The binder covers a surface formed by a short helical stretch and several nearby loops of its target, an iron-sulfur cluster biosynthesis family protein from Paenibacillus. It is a 64-residue minibinder that faces this surface with two helices.

Target sequence: MDLQFTEPALQAIMNRGVDEHAVIKLAYDTEGCGCAVNGVPALWIMTEEDLSSSDELISSNAPCPIFIHRQHAVFYEDYLTLDLTADKSFRLYGRGQTYSNHVRCEDKRLR

Starting binder sequence: NFLLYKILKIHEYRFNIIKHYYMYYFEEAEKGEEGAEEIVEILKKKLRRQMKIIRILRKILENQ

Co-folded model of the target and the binder:
């Protein structure tokens, strides 16, 4: 499984203050779903200590490790792109579909 | 198109049922329950099929 960030998306992530201890989780958020049946993708900036044993490292061009929960991987294609749209929203898509045009990025380190 | 909308709702219902059993058997497989991993693989294939169908139907209805 691979998640490629476009250059604008990389810069937007770096502007969130991602340091050498940060990790990012591609979450499947069922609480914030705008559709009746599916979870909503989200990006969670966190530390390694916040990961569970079910979180898996995925291939990426990001400056920090990217994880996904094993249970959620089924909902995504193998090759994903994260882009930043003109209105500064994150867009997640694969070869066959767009998953969201408004992927929230939450910094969970700020506790 | 009311008929296509009803068909979409049937597939959304099926997706939620399959997702429920997928989430359950995933946890059973993590515990090492015998046969659970095979069930998870079957349910993954079913989920992928339903997601594809739902995506197509939503696209058609969106263009109505």
């Amino acid at each position: 499984m691979d998640l490629q960030f476009t250059e604008p998306a990389l810069q937007a992530i770096m502007n969130r203050g991602v340091d050498e201890h940060a990790v990012i989780k591609l979450a499947y958020d069922t609480e914030g779903c705008g559709c009746a049946v599916n979870g909503v993708p989200a990006l969670w900036i966190m530390t390694e200590e916040d990961l569970s044993s079910s979180d898996e490292l995925i291939s990426s061009n990001a400056p920090c490790p990217i994880f996904i929960h094993r249970q959620h991987a089924v909902f995504y294609e193998d090759y994903l792109t994260l882009d930043l749209t003109a209105d500064k929203s994150f867009r997640l898509y694969g070869r066959g579909q767009t998953y969201s045009n408004h992927v929230r990025c939450e910094d969970k380190r700020l506790r | 198109n009311f008929l296509l909308y009803k068909i979409l709702k049937i597939h959304e219902y099926r997706f939620n049922i399959i997702k429920h059993y997928y989430m359950y058997y995933f946890e059973e497989a993590e515990k090492g329950e015998e046969g659970a991993e095979e069930i998870v693989e079957i349910l993954k294939k079913k989920l992928r099929r339903q997601m594809k169908i739902i995506r197509i139907l939503r696209k058609i209805l969106e263009n109505q």

The target's helical stretch presents the polar Arg70 and Gln71 and the nonpolar Val74 and Phe75, while its loops supply Val37, Asn38, Ser54 and Gln97. Each candidate carries one or two replacements in the binder and is compared with the reference, the best design so far, which is initially the starting binder. All structures and effects on binding are computed, and none has been tested by experiment.

## Candidate 1: F15L/K19H

In the binder's first helix, Phe15 rests against the target's Val37, Asn38 and Phe75, and Lys19 also meets Phe75. The F15L/K19H variant is predicted to bind less tightly than the reference. Its model gives no reliable binding position, so new contacts cannot be assigned. Leucine offers less surface than phenylalanine and histidine has less reach than lysine, and either could account for the loss.

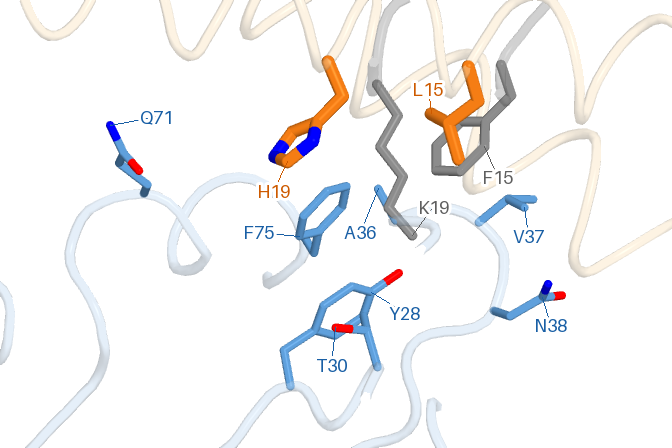
K19H and F15L near the target's Val37, Asn38 and Phe75, with old side chains in gray, new ones in orange and target residues in blue. In every panel, a dashed line is a polar contact in that particular model; the text goes by what most predictions agree on, which may be fewer bonds.

## Candidate 2: M23F/K46I

Binder Met23 lies against the target's Gln71 and Phe75, and its backbone hydrogen-bonds to Gln71. Lys46, in the second helix, has no consistent target contact. M23F/K46I leaves the predicted hold on the target looser than that of the reference. The variant's placement is uncertain. A rigid ring may fit poorly where flexible methionine sits, although an indirect effect of K46I cannot be excluded.

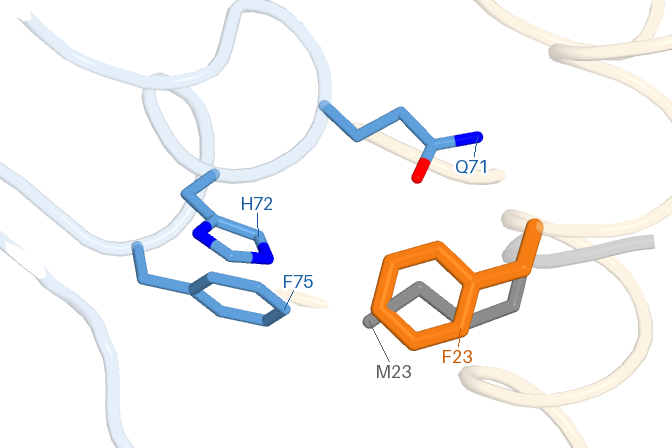
M23F beside the target's Gln71, His72 and Phe75.

## Candidate 3: F15M/F26M

Binder Phe15 covers the target's Val37, Asn38 and Phe75, while Phe26, farther along the first helix, leans on Arg70 and Gln71. Predicted binding by the F15M/F26M variant trails that of the reference. No dependable arrangement of the complex emerges. Methionine keeps both sites nonpolar, which suggests that ring shape matters at one or both.

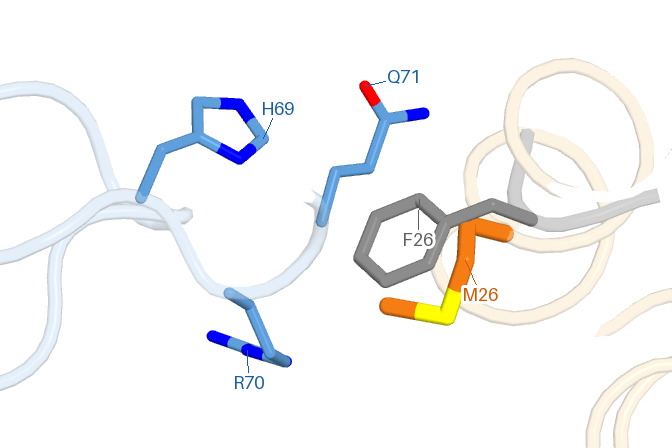
F26M near the target's His69, Arg70 and Gln71.

## Candidate 4: F26Q

The ring of binder Phe26 lies against the target's Arg70 and Gln71. Swapped into the reference, F26Q is predicted to impair binding. The model does not settle on a binding position. Although glutamine could hydrogen-bond with these polar neighbors, their long side chains also offer surface for packing, which a broad ring probably uses better.

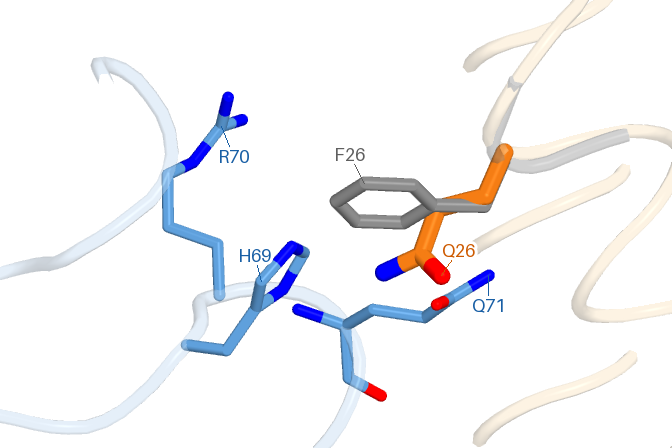
F26Q, overlaid on the reference pose, with the target's His69, Arg70 and Gln71.

## Candidate 5: Y22N

Tyr22, in the binder's first helix, hydrogen-bonds to the backbone of the target's Gln71 and nestles against Gln71 and Val74. The Y22N complex is predicted to be less tight than the reference complex. Its geometry is unresolved. Asparagine is probably too short to reach the same backbone group, and it has no ring to cover Val74.

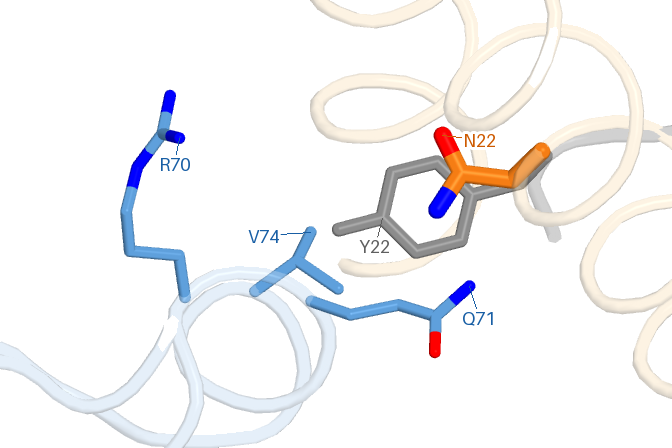
Y22N, laid onto the reference pose, beside the target's Arg70, Gln71 and Val74.

## Candidate 6: F15Y/F26L

Binder Phe15 touches the target's Val37, Asn38 and Phe75, and binder Phe26 touches Arg70 and Gln71. F15Y/F26L loosens the computed hold relative to the reference. The variant cannot be placed with confidence. The cost could come from burying a new hydroxyl at position 15, from losing the ring at position 26, or from both.

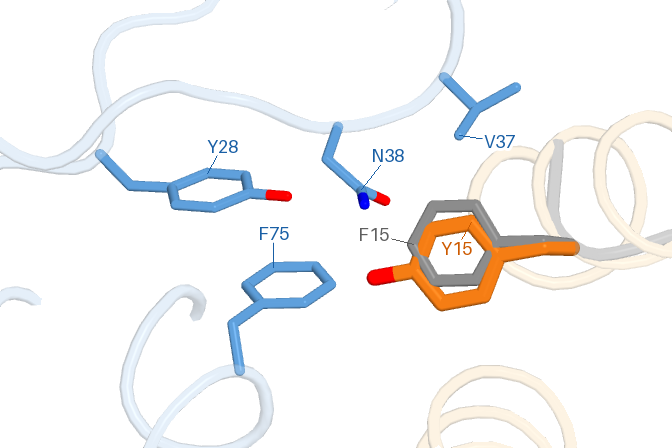
F15Y, superimposed on the reference pose, among the target's Tyr28, Val37, Asn38 and Phe75.

## Candidate 7: F26M

Here the only replacement is at binder Phe26, the ring that meets the target's Arg70 and Gln71. Modeled binding by the F26M variant falls short of that of the reference. Again there is no trustworthy pose to inspect. Since polar glutamine and nonpolar methionine each lose ground here, the site appears to need a flat aromatic surface more than hydrophobicity alone.

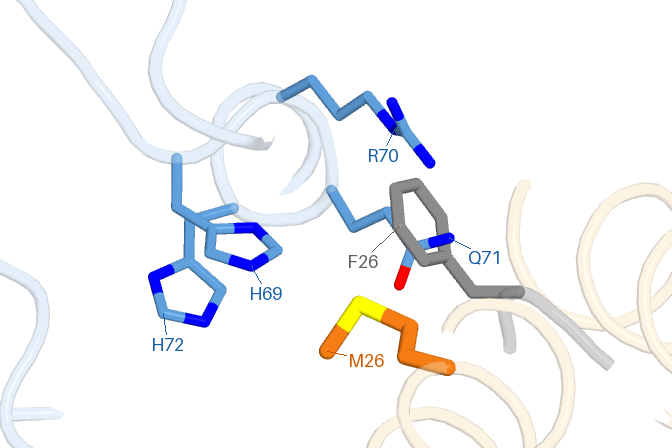
F26M alongside the target's His69, Arg70, Gln71 and His72.

## Candidate 8: E12P/R55M

Glu12, in the binder's first helix, touches the target's Val37, and Arg55, in the second, touches Gln97. Introduced into the reference, E12P/R55M is expected to weaken binding. The position of the binder remains ill defined. Proline lacks the backbone amide hydrogen that a helix needs and may distort this one, but its effect cannot be separated from that of R55M.

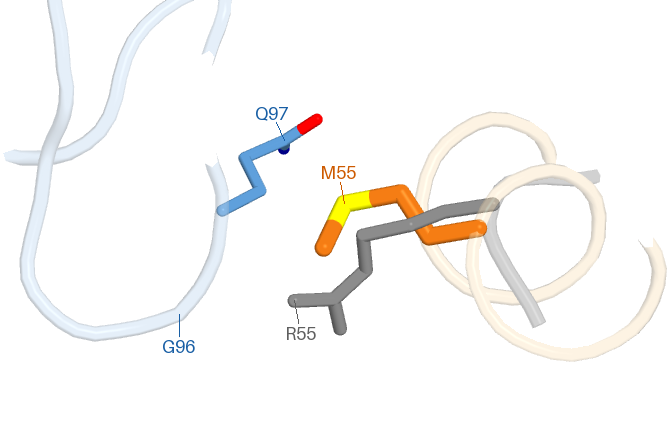
R55M, overlaid on the reference pose, near the target's Gly96 and Gln97.

## Candidate 9: F15H/F26H

Binder Phe15 sits against the target's Val37, Asn38 and Phe75, and binder Phe26 against Arg70 and Gln71. The F15H/F26H variant is predicted to form a weaker complex than the reference. The model supports no firm contact assignments. Histidine is aromatic but smaller and more polar than phenylalanine, so merely keeping a ring seems insufficient at one or both sites.

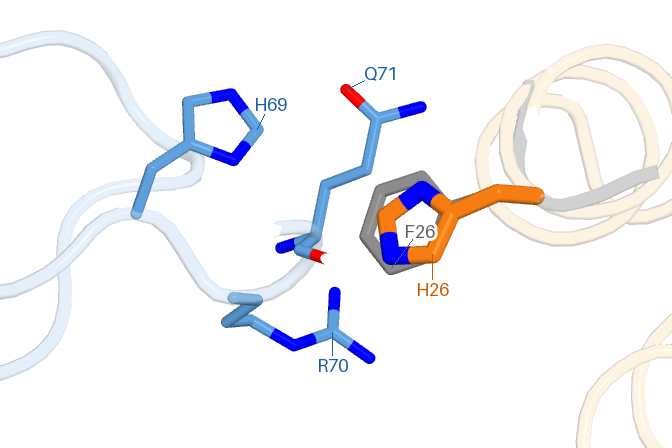
F26H, laid onto the reference pose, with the target's His69, Arg70 and Gln71.

## Candidate 10: L47I/R55Y

In the binder's second helix, Leu47 contacts the target's Val74 and Phe75, and Arg55 contacts Gln97. L47I/R55Y makes the predicted hold far tighter than that of the reference, and this variant becomes the new reference.

Ile47 keeps the same nonpolar partners, while Tyr55 lies against the target's Gln97 and also Thr98. Elsewhere, binder Lys19 gains contact with the target's Val37 as Glu12 and Phe15 lose it, and binder Glu30 loses its hydrogen bond to the target's Ser54. A tyrosine ring may cover the Gln97 loop better than flexible arginine, and isoleucine may adjust the fit, but this comparison cannot divide the credit.

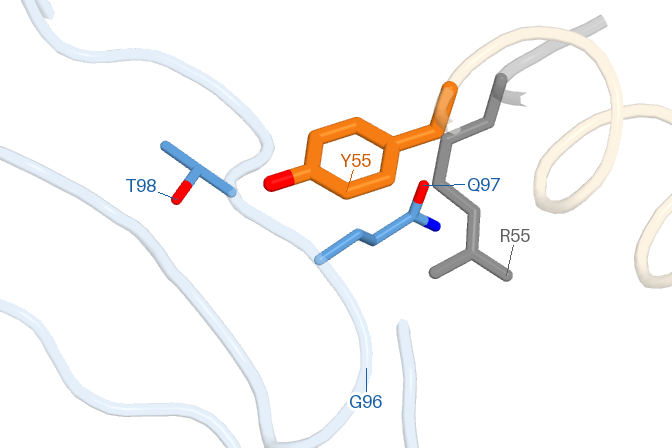
R55Y beside the target's Gly96, Gln97 and Thr98.

## Candidate 11: Y22F/M23V

Binder Tyr22 hydrogen-bonds to the backbone of the target's Gln71 and touches Gln71 and Val74, while Met23 lies against Gln71 and Phase75's ring. Predicted binding by the Y22F/M23V variant lags far behind that of the reference. No reliable pose is obtained. Phenylalanine lacks the hydroxyl for that hydrogen bond, and valine is shorter than methionine and less suited to a helix, so either replacement may be responsible.

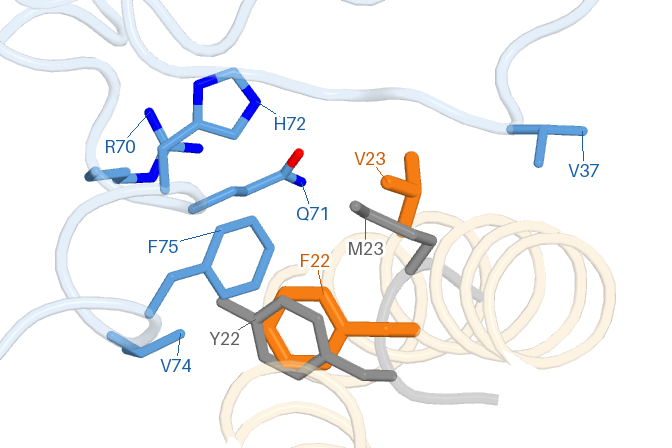
Y22F and M23V near the target's Val37, Gln71, Val74 and Phe75.

## Candidate 12: F26W

Binder Phe26 still rests on the target's Arg70 and Gln71. Placed in the reference, F26W is predicted to boost binding, and it is carried forward with L47I/R55Y in the new reference. Trp26 keeps those partners and extends to the target's His69. The larger ring system probably covers more of this patch, consistent with the losses seen when glutamine or methionine removes the ring.

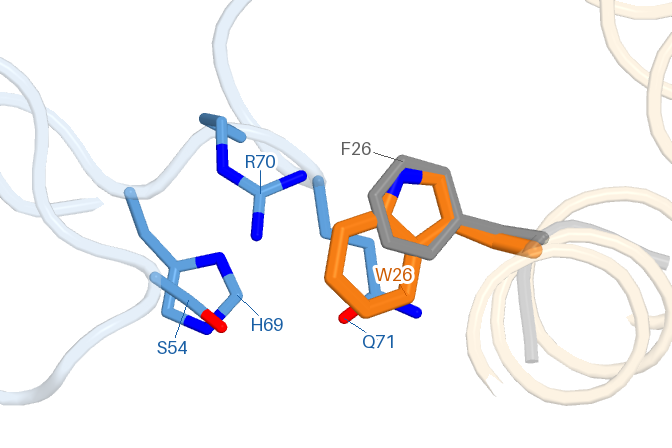
F26W with the target's Ser54, His69, Arg70 and Gln71.

## Candidate 13: Y22V/W26S

Binder Tyr22 contacts the target's Val74 and Gln71, including a hydrogen bond to the Gln71 backbone, and Trp26 spans His69, Arg70 and Gln71. The Y22V/W26S variant is predicted to bind far less tightly than the reference. The model cannot place it reliably. Small side chains on adjacent helical turns probably leave much of the surface around the target's Gln71 uncovered, though their separate costs are unknown.

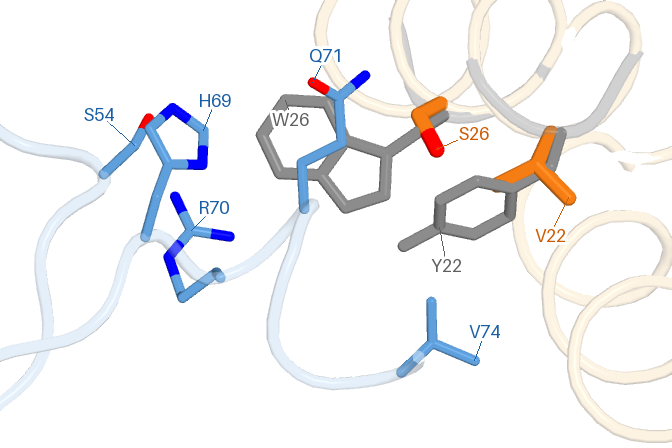
Y22V and W26S, superimposed on the reference pose, near the target's His69, Arg70, Gln71 and Val74.

## Candidate 14: Y55R

Binder Tyr55 contacts the target's Gln97 in the current reference, and Y55R restores the starting residue. The replacement leaves the computed hold far looser than that of the reference. Arg55 still touches Gln97, so the contacts alone do not explain the drop; a rigid ring may simply fit this loop more closely. Because Ile47 stays in place, the result supports a substantial role for tyrosine in the gain of candidate 10.

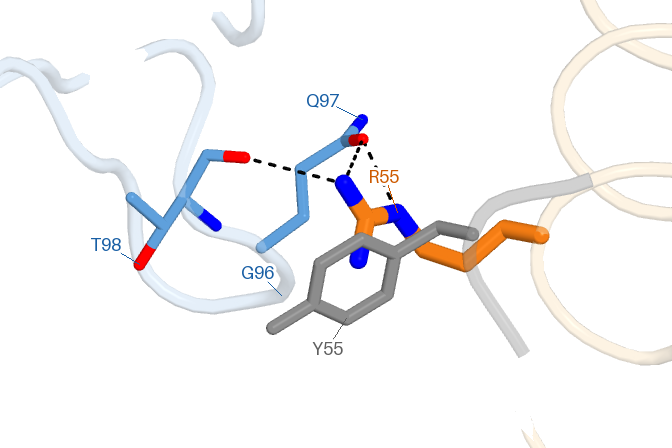
Y55R next to the target's Gly96, Gln97 and Thr98.

## Candidate 15: F15M

In the current reference, binder Phe15 meets the target's Phe75. Predicted binding by the F15M variant is weaker than that of the reference. Met15 makes no consistent target contact, and binder Lys19 loses its hydrogen bond to the backbone of the target's Val37. Binder Asn16 gains a hydrogen bond to the target's Asn38, and binder Tyr22 gains contact with Phe75, but these evidently do not compensate. Ring-to-ring packing at position 15 may help seat this part of the helix.

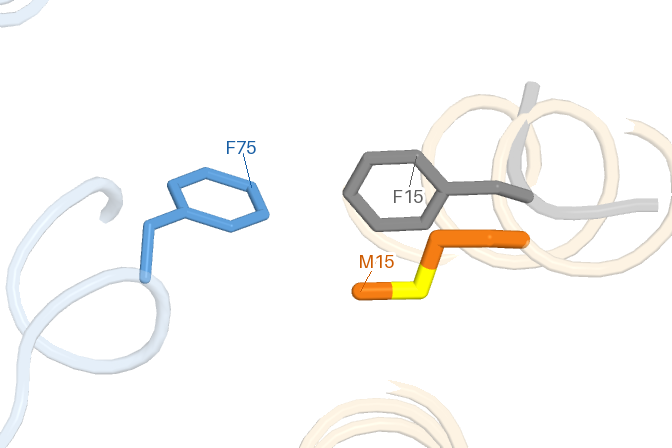
F15M near the target's Phe75.

## Candidate 16: I47A

Binder Ile47 sits against the target's nonpolar Val74 and Phe75. Swapped into the reference, I47A is predicted to impair binding severely. The variant has no well-defined position on the target. Alanine suits a helix, so the likelier cause is a gap in the hydrophobic packing that leucine or isoleucine can fill.

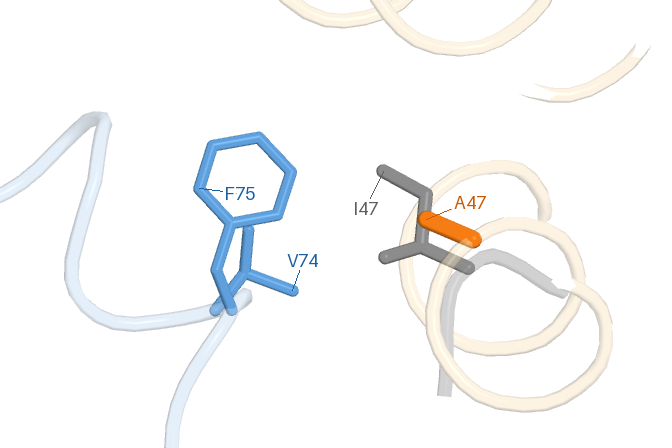
I47A facing the target's Val74 and Phe75.

## Candidate 17: K19L

Binder Lys19 now lies along the target's Val37 and Phe75 and hydrogen-bonds to Asn38 and the Val37 backbone. The K19L complex is predicted to be far less tight than the reference complex. Leu19 retains only the Phe75 contact, and binder His20 loses touch with the target's Val37 while Glu12 regains it. Lysine apparently serves twice here, packing with its carbon chain and hydrogen-bonding with its amine, and leucine can supply only the packing.

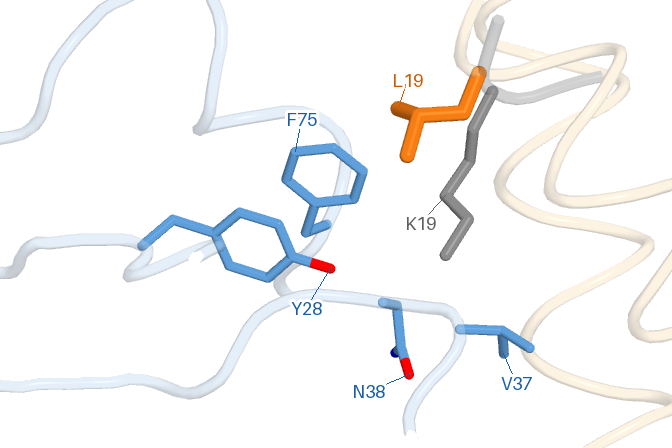
K19L among the target's Tyr28, Val37, Asn38 and Phe75.

## Candidate 18: H20M/M23Q

Binder His20 touches the target's Val37, and Met23 now bridges Val37, Gln71 and Phe75. H20M/M23Q greatly loosens the predicted hold relative to the reference. Met20 keeps the Val37 contact, but Gln23 only grazes Gln71. Binder Trp26 also loses the target's His69, while binder Asn16 gains Val37. A polar amide probably suits the space between Val37 and Phase75 poorly, although neither replacement is tested alone.

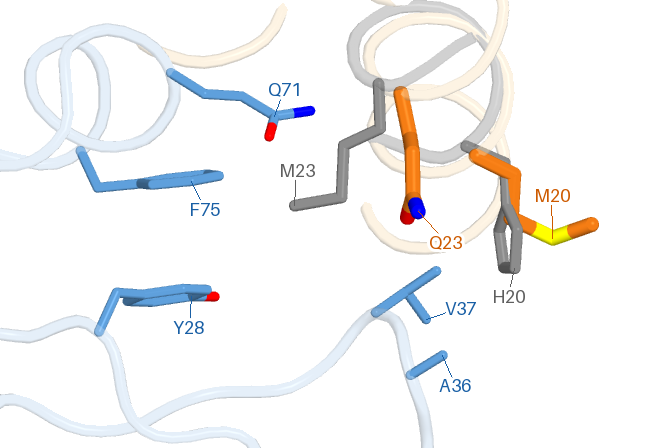
M23Q and H20M near the target's Val37, Gln71 and Phe75.

## Candidate 19: N16E/R48K

Asn16, in the binder's first helix, only brushes the target's Val37 and Asn38, and Arg48, in the second, rests against Val74. Predicted binding by the N16E/R48K variant surpasses that of the reference, and both replacements are kept. Glu16 makes only glancing contact with the target's Cys35, Val37 and Asn38. Lys48 stays against the target's Val74 and adds hydrogen bonds to the backbones of Val74 and Tyr76. Its compact amine may suit the carbonyls at the end of the target helix, a plausible source of the gain, but the replacements are tested only together.

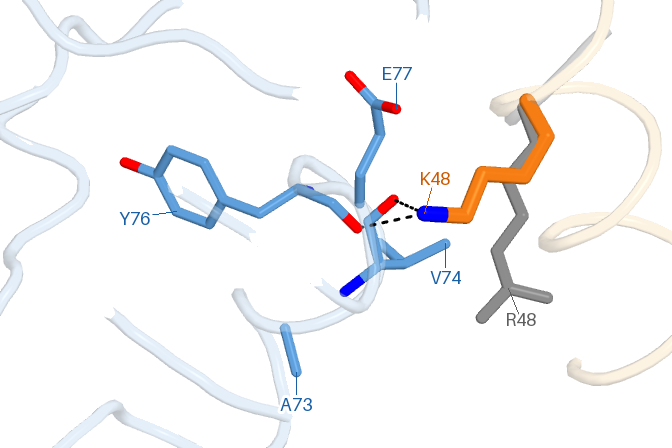
R48K beside the target's Ala73, Val74, Tyr76 and Glu77.

## The resulting design and what the target favors

Candidate 19 is the best design overall and carries N16E/F26W/L47I/R48K/R55Y. It is predicted to bind far more tightly than the starting binder, with a confidently modeled interface.

Final binder sequence: NFLLYKILKIHEYRFEIIKHYYMYYWEEAEKGEEGAEEIVEILKKKIKRQMKIIYILRKILENQ

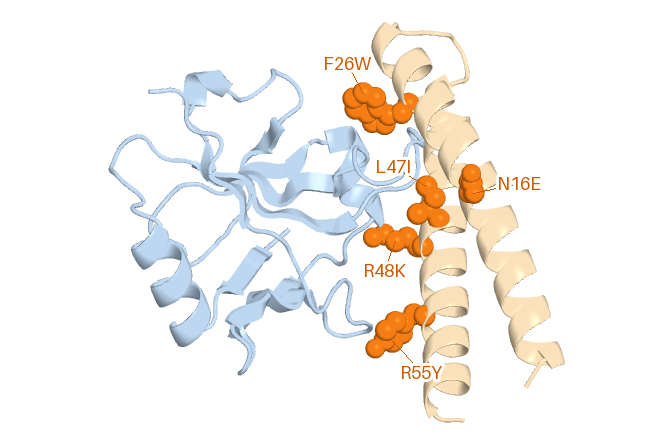
The whole final complex, with the target in pale blue, the binder in pale orange and side chains that differ from the start as orange spheres.

The predictions favor a nonpolar center over the target's Val74 and Phe75, built from binder Phe15, Met23, Ile47 and Met51, with the carbon chain of Lys44 alongside. They also favor large aromatic residues against the more polar surroundings: binder Trp26 over His69, Arg70 and Gln71, Tyr55 over Gln97 and Thr98, and Tyr22 beside Gln71, where it hydrogen-bonds to the backbone.

Long side chains with hydrogen-bond donors suit the target's exposed backbone. Binder Lys19 reaches the Val37 loop, next to the contact made by His20, and Lys48 reaches Val74 and Tyr76, though its separate benefit is unproven. Binder Glu30 forms a salt bridge with the target's Arg70 in both the starting and final models, but is never varied.

The predictions argue against removing the rings at binder positions 15, 22, 26 and 55, shrinking position 47 to alanine, or giving up the amine at position 19. Methionine remains the preferred choice at position 23, with less certainty because every alternative comes paired with another replacement.